# Side-chain substitutions in a minibinder against a Microbacterium TfoX domain protein

The target was the TfoX N-terminal domain-containing protein from Microbacterium.

Target sequence: MTAEARAVFDDIAAEYMVLPGVDIGPMFGSEGLRIRRKVFAFMGYRSGLIAKLPEERVTALERTGRAERMTMRGRAMREWVFVAPDAVELWPDVVAEAYAFVDRITPR

Starting minibinder, 88 residues: RRRRIRRDLRILRGALPIVYRLRRGRSRREARRVLRAVRRAATGPELAGLREYLEWVDEYSDDQFTDSDVDESIFSIDLAIRRLERQL

Co-folded model of the target and the binder:
Amino acid sequence: MTAEARAVFDDIAAEYMVLPGVDIGPMFGSEGLRIRRKVFAFMGYRSGLIAKLPEERVTALERTGRAERMTMRGRAMREWVFVAPDAVELWPDVVAEAYAFVDRITPR
Amino acid sequence: RRRRIRRDLRILRGALPIVYRLRRGRSRREARRVLRAVRRAATGPELAGLREYLEWVDEYSDDQFTDSDVDESIFSIDLAIRRLERQL
Repeated sequence: MTAEARAVFDDIAAEYMVLPGVDIGPMFGSEGLRIRRKVFAFMGYRSGLIAKLPEERVTALERTGRAERMTMRGRAMREWVFVAPDAVELWPDVVAEAYAFVDRITPR
Repeated sequence: RRRRIRRDLRILRGALPIVYRLRRGRSRREARRVLRAVRRAATGPELAGLREYLEWVDEYSDDQFTDSDVDESIFSIDLAIRRLERQL
């Protein structure tokens, strides 16, 4: 994990930590931003942002060539996108979109 | 320590393909039942984070539990497996 990428993520996370229901919680192997205990964004492999978005949004971002659909042992994750640090300018908007999506679908 | 980790690995490795098949069949209730069994059986301290994650699986009503929640559980279990493997 590069120090620069971590710092950008931490700055973004700080904006969400003041919102009701938002905290940082463990993902096995990482720490993630959660809304009402459901993770919407975290840093993962290759120091990249991993975030939960509607499937059609993951597909759209993938088509730009600036993000990838997350895969796990060859299985594509329908609602998880990976954004490498070389596209770090996308991170604030992707996290905002992920927060809104997961907040909308997560029970109170 | 190593014996406990191997036991937990067997539980997770056994459950993961079952949950995946149930996901493909859109059998969310059965997938949830398997996930509950994993939470109760995989008791090593190395898996406390996984167990915390799986607690929220029990908090949803049946109509609030979605295929995406199953996908996330599969992802969380797969990460847990990779973590335990590195400790052996």

Every structure and binding effect described here was computed, and none was measured.

## Helix 4 and the target's loops

The first variant, D78Q in binder helix 4, left predicted binding about where it started. The aspartate had rested against target M72 and R73, forming a salt bridge with the arginine. Glutamine removed the charge, but the variant could not be placed reliably on the target, so the contacts did not explain the tolerance. The starting design remained the incumbent, the best design so far.

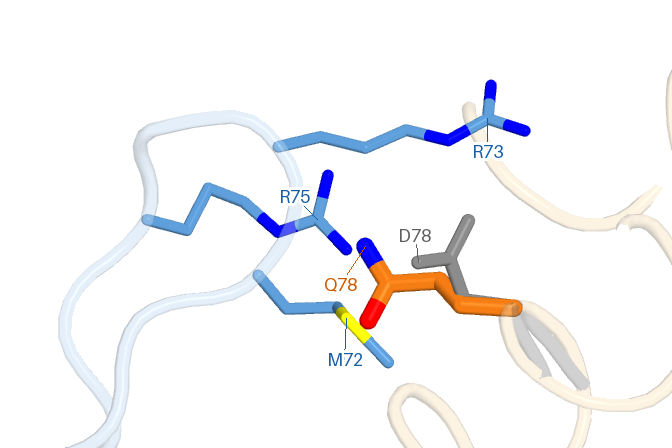
D78Q near target M72, R73 and R75, with the variant laid onto the earlier design's pose, the old side chain in gray, the new one in orange and target residues in blue. Here and below, any dashes link polar atoms that lie close in one sampled model; a bond that most other predictions lack is treated as absent in the text.

E85Q, farther along the same helix, also made no appreciable predicted difference and was set aside. Neither glutamate nor glutamine held a steady contact with the target, so there was apparently little to lose by removing this charge.

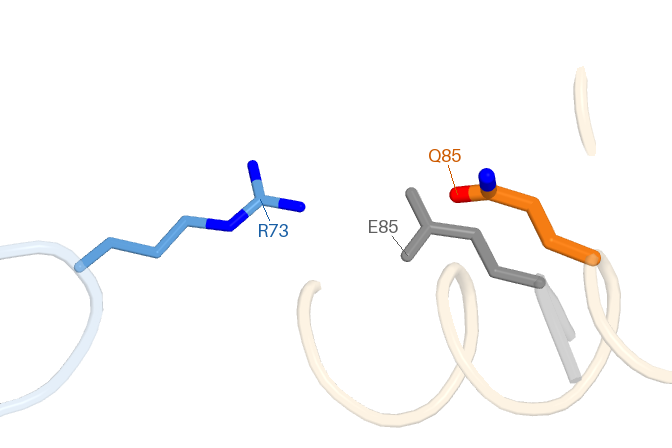
Binder E85Q, shown with target R73.

A80D in helix 4 produced a predicted loss and was dropped. The alanine had lain against target F28, an aromatic loop residue, whereas the aspartate variant had no dependable pose. A likely reason was the cost of stripping water from a carboxylate to place it beside a nonpolar ring.

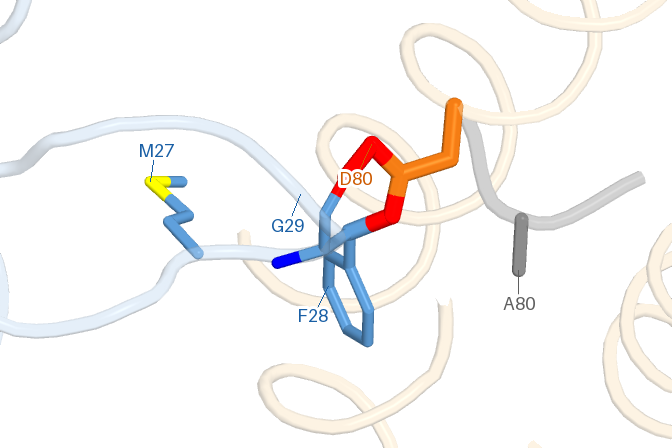
Binder A80D beside target M27, F28 and G29.

## Helices 3 and 4 and the loop between them

W56A in binder helix 3 gave a predicted gain. The tryptophan had only grazed target R37 and K38, while alanine sat against R37. Elsewhere, binder Y20 in helix 1 acquired a hydrogen bond to target R75. The bulky indole may have kept the helix from settling against the target while contributing little itself. This variant became the incumbent.

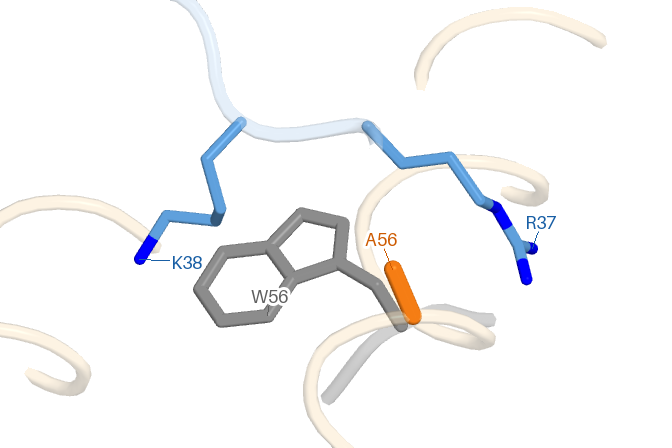
Binder W56A with target R37 and K38.

Repeated on the A56 background, E85Q was again neutral in the prediction. Position 85 had no persistent target contact in either form. Binder D71 gained a salt bridge to target R75, but binder R23 moved near that same positive charge and the Y20 hydrogen bond disappeared. These changes may have offset one another, and E85 stayed.

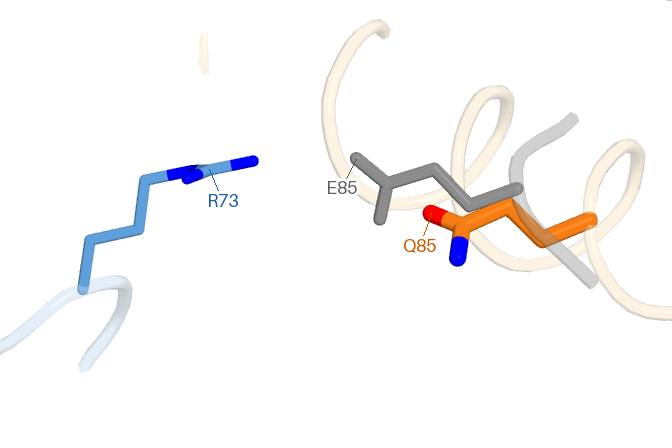
E85Q on the A56 binder, with target R73.

A predicted loss followed Y60M, in the binder loop between helices 3 and 4. Tyrosine had leaned on target P107, whereas methionine lay against target K38. Aromatic rings often pair well with proline, and a flexible chain beside lysine was apparently a poor substitute. The incumbent kept Y60.

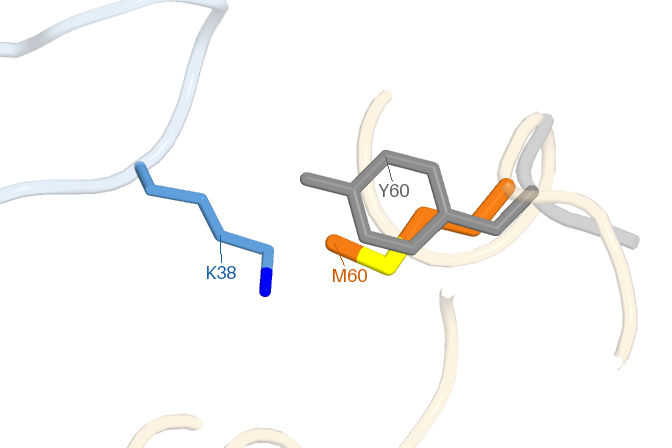
Y60M near target K38, with the old binder laid onto the new pose.

## The hydrophobic patch and neighboring R73

L79F in helix 4 brought neither a predicted gain nor a loss. In the incumbent, the leucine touched target F28, and phenylalanine extended that reach to target F42 and M72. Both side chains suited this nonpolar surface, but broader contact did not translate into an advantage, so L79 was retained.

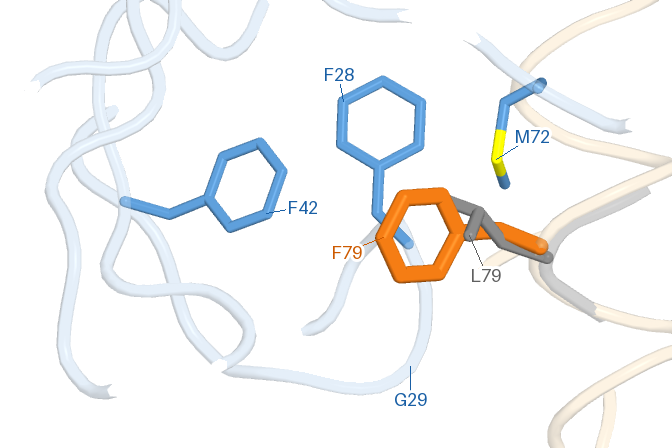
Binder L79F among target F28, G29, F42 and M72.

One helical turn away, F75Q came out as a predicted loss and was rejected. The binder phenylalanine had nestled among target M70, M72, M77 and W80, whose sulfur-containing and aromatic side chains make good partners for a phenyl ring. The glutamine variant yielded no trustworthy pose. Its polar amide probably could not replace that hydrophobic surface.

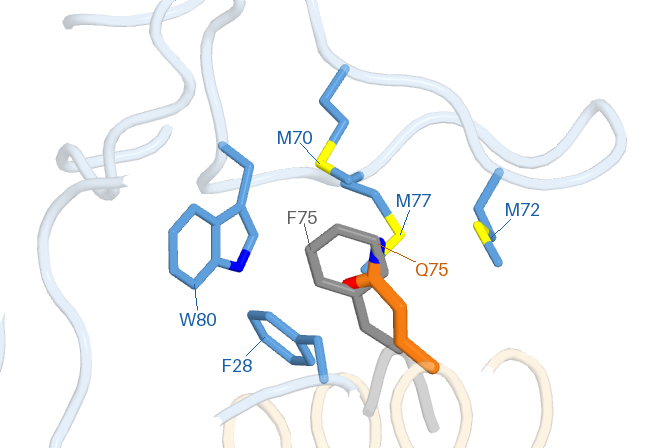
Binder F75Q with target F28, M70, M72, M77 and W80.

Reversing a charge in helix 4 with R82D led to a predicted gain. The binder arginine had stood close to target R73, positive against positive, and aspartate turned that encounter into a salt bridge. Binder E85 now paired with R73 too, while binder D78 bridged to target R75. Binder L16 also met R75, although Y20 lost its hydrogen bond there. Replacing repulsion with attraction was the simplest explanation, and D82 joined A56 in the incumbent.

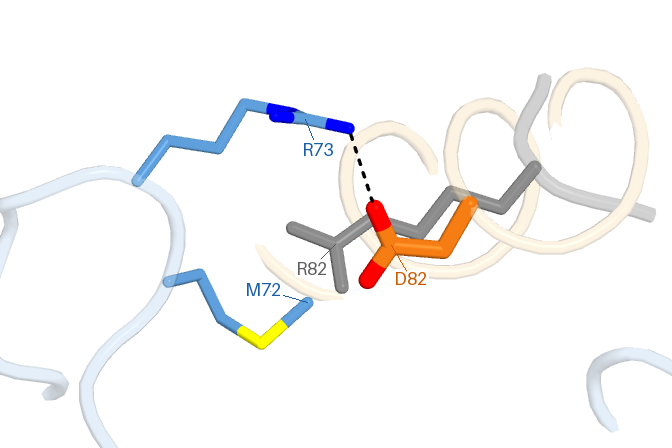
Binder R82D beside target M72 and R73.

## The binder loop at target P107

On this new background, Y60M caused a large predicted loss. The tyrosine's contact with target P107 vanished, and this time methionine found no steady partner. Binder Y53 parted from target K38, binder A56 left target R37, and the salt bridge from binder D82 to target R73 broke, although binder D78 gained contact with R73. Such scattered effects suggested that Y60 helped position the whole binder. It was kept.

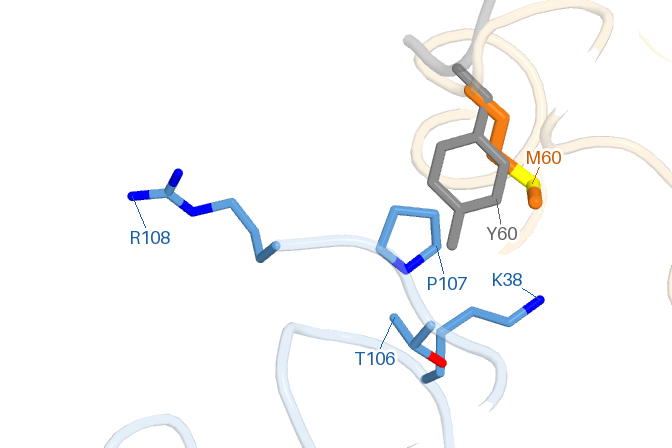
Binder Y60M with target K38, T106, P107 and R108.

Q64W, in the same binder loop, registered a predicted loss and was discarded. Glutamine had touched target P107, while tryptophan spread across I105, T106 and P107, and binder Y60 added a hydrogen bond to target K38. The contacts did not explain the result, though fitting so large a ring may have strained the loop.

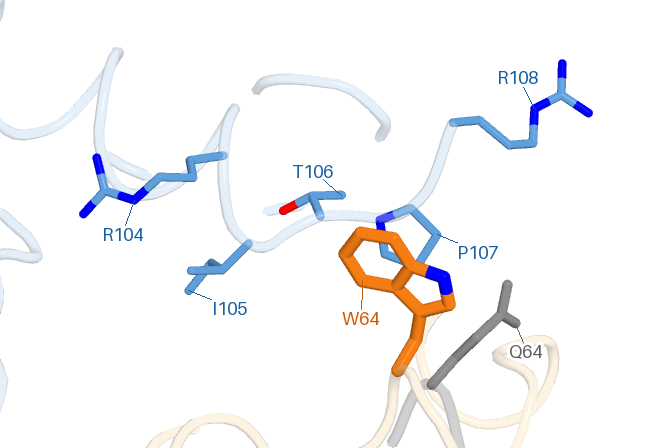
Binder Q64W alongside target R104, I105, T106, P107 and R108.

## The methionine cluster and the charges at R37, K38 and K52

The substitution F75T in helix 4 resulted in a predicted loss. Phenylalanine had contacted target F42, M70, M72, M77 and W80. Threonine kept M72 and M77, reached target F28 and hydrogen-bonded to target R75, and the pose shifted. Binder L16 and Y20 left R75, binder Y53 left target K38, and binder R23 approached the like-charged target R78. New contacts from binder Y60 to K38 and binder E72 to target M27 apparently did not compensate. As with glutamine, a smaller, more polar residue seemed unable to fill the site, and F75 stayed.

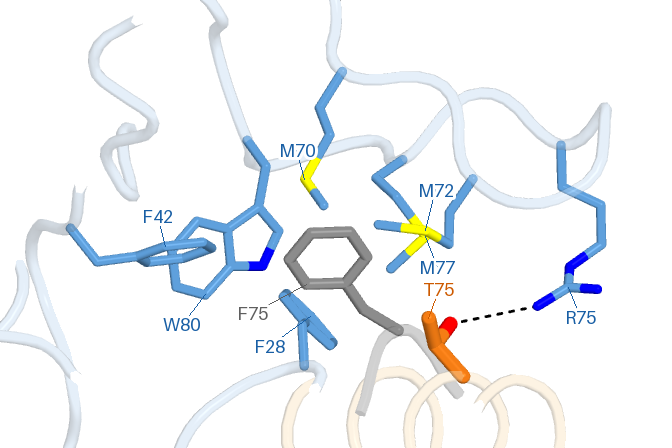
Binder F75T amid target F28, F42, M70, M72, R75, M77 and W80.

With E59W in helix 3, the outcome was a predicted loss. Glutamate had formed a salt bridge with target R37, which tryptophan merely brushed, and binder R23 again drew near target R78. Giving up a charge pair for a poorly engaged ring was the probable cost. The incumbent was unchanged.

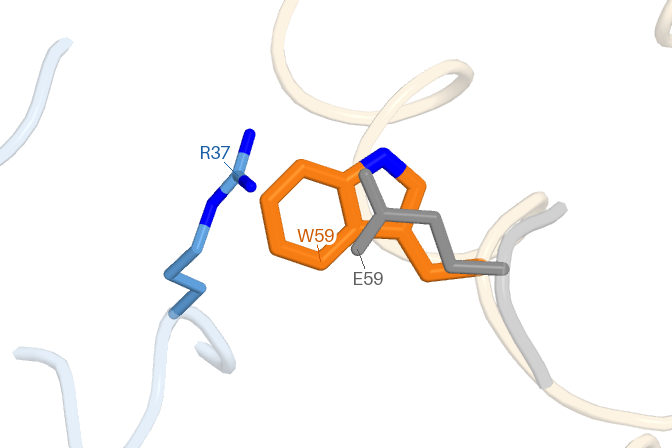
Binder E59W next to target R37.

Shortening an acidic side chain in helix 4, E72D, delivered a predicted gain. Glutamate had bridged to target K38 and K52 and touched target W80. Aspartate gave up the K38 bridge but kept the one to K52, lay against both K52 and W80, and hydrogen-bonded to W80. It also sat near the negative target E79, and binder L16 lost touch with target R75. A closer fit at K52 and W80 presumably outweighed these drawbacks. D72 was carried forward.

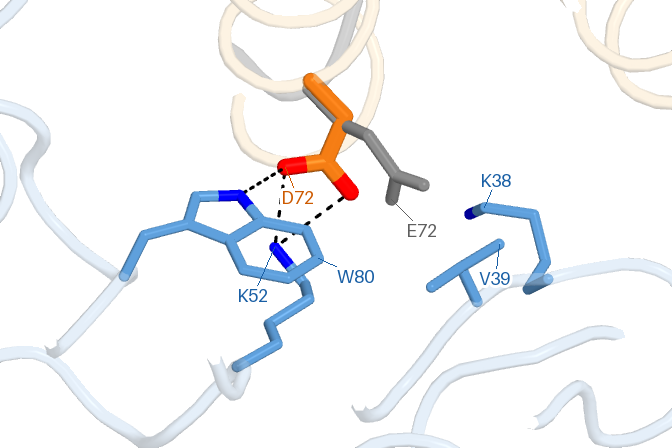
Binder E72D with target K38, V39, K52 and W80.

## Around target P26, F28 and K38

R83H in helix 4 earned a predicted gain and entered the incumbent. Arginine had lain against target G29 and hydrogen-bonded to its backbone, and histidine moved both interactions to target F28. Binder L50 and A80 also came against F28 as binder S76 withdrew, and binder E52 met target P26. The compact imidazole may have let the binder close around F28 while still supplying a backbone hydrogen bond.

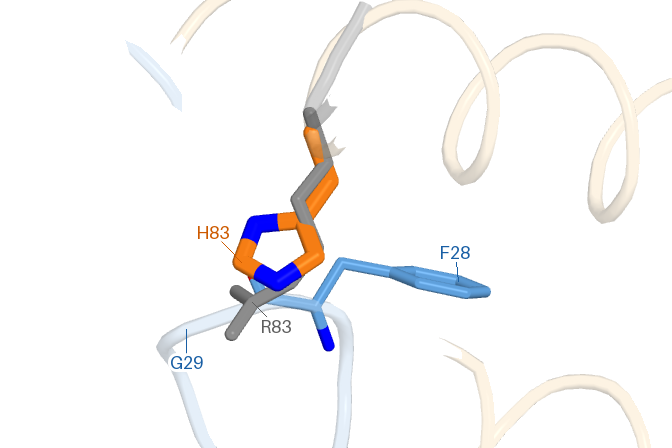
Binder R83H beside target F28 and G29.

In helix 3, Y53H yielded a predicted gain. Both tyrosine and histidine rested on target K38, so the direct contact explained little. Elsewhere, binder D72 formed a salt bridge with K38 and binder A48 reached target P26. The smaller ring possibly left the lysine more room to pair with the aspartate. The incumbent took on H53.

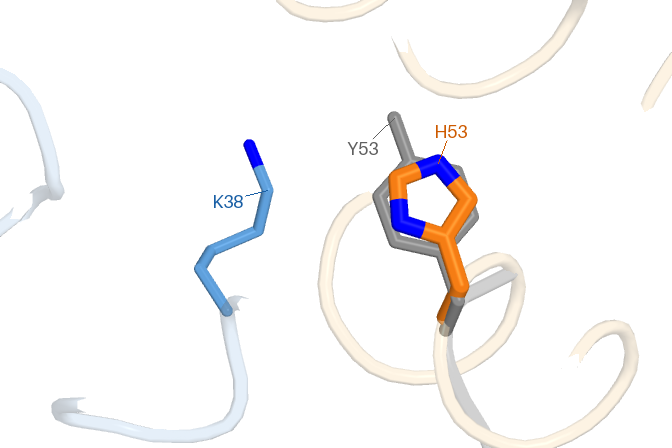
Binder Y53H with target K38.

E46D, in the binder loop before helix 3, left the prediction essentially level. Either acid only skimmed target F28, so side-chain length seemed to matter little at this edge. The contact between binder A48 and target P26 was lost without evident cost, and the substitution was not adopted.

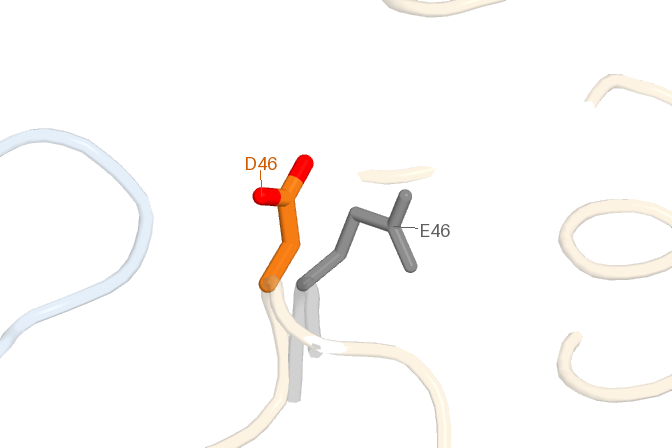
Binder E46D, with no target residue close enough to be drawn.

## The interface as a whole

The best design overall combined Y53H, W56A, E72D, R82D and R83H. It showed a large predicted gain over the start, and its interface was modelled with confidence.

Final minibinder: RRRRIRRDLRILRGALPIVYRLRRGRSRREARRVLRAVRRAATGPELAGLREHLEAVDEYSDDQFTDSDVDDSIFSIDLAIDHLERQL

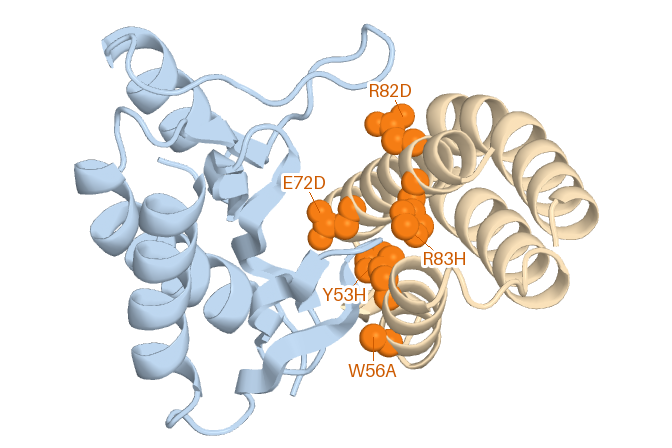
The whole final complex, with the target in pale blue, the binder in pale orange and the side chains that differ from the start as orange spheres.

The predictions favored a hydrophobic center on binder helix 4. Position 75 called for a large nonpolar side chain, with phenylalanine contacting target F42, I50, M70, M72, M77 and W80. Position 79 accepted leucine or phenylalanine. Beside target F28, alanine was preferred to aspartate at binder position 80, and a compact, hydrogen-bonding histidine to arginine at 83.

Around that center, the models favored acids facing the target's basic residues: a short aspartate at binder position 72 for K38 and K52, aspartate at 82 for R73, and glutamate at 59 for R37. Binder D78 and E85 also formed salt bridges in the final complex, but their charges were dispensable in the earlier backgrounds where they were tested. Along target R37 and K38, smaller residues did better at binder positions 53 and 56, while target P107 was best served by binder Y60 and Q64.

By these predictions, the things to avoid in the binder were polar replacements for F75, a negative charge at 80, a positive charge at 82, loss of the aromatic ring at 60, and tryptophan at 56, 59 or 64. A side chain that touched more of the target did not necessarily bring a predicted gain.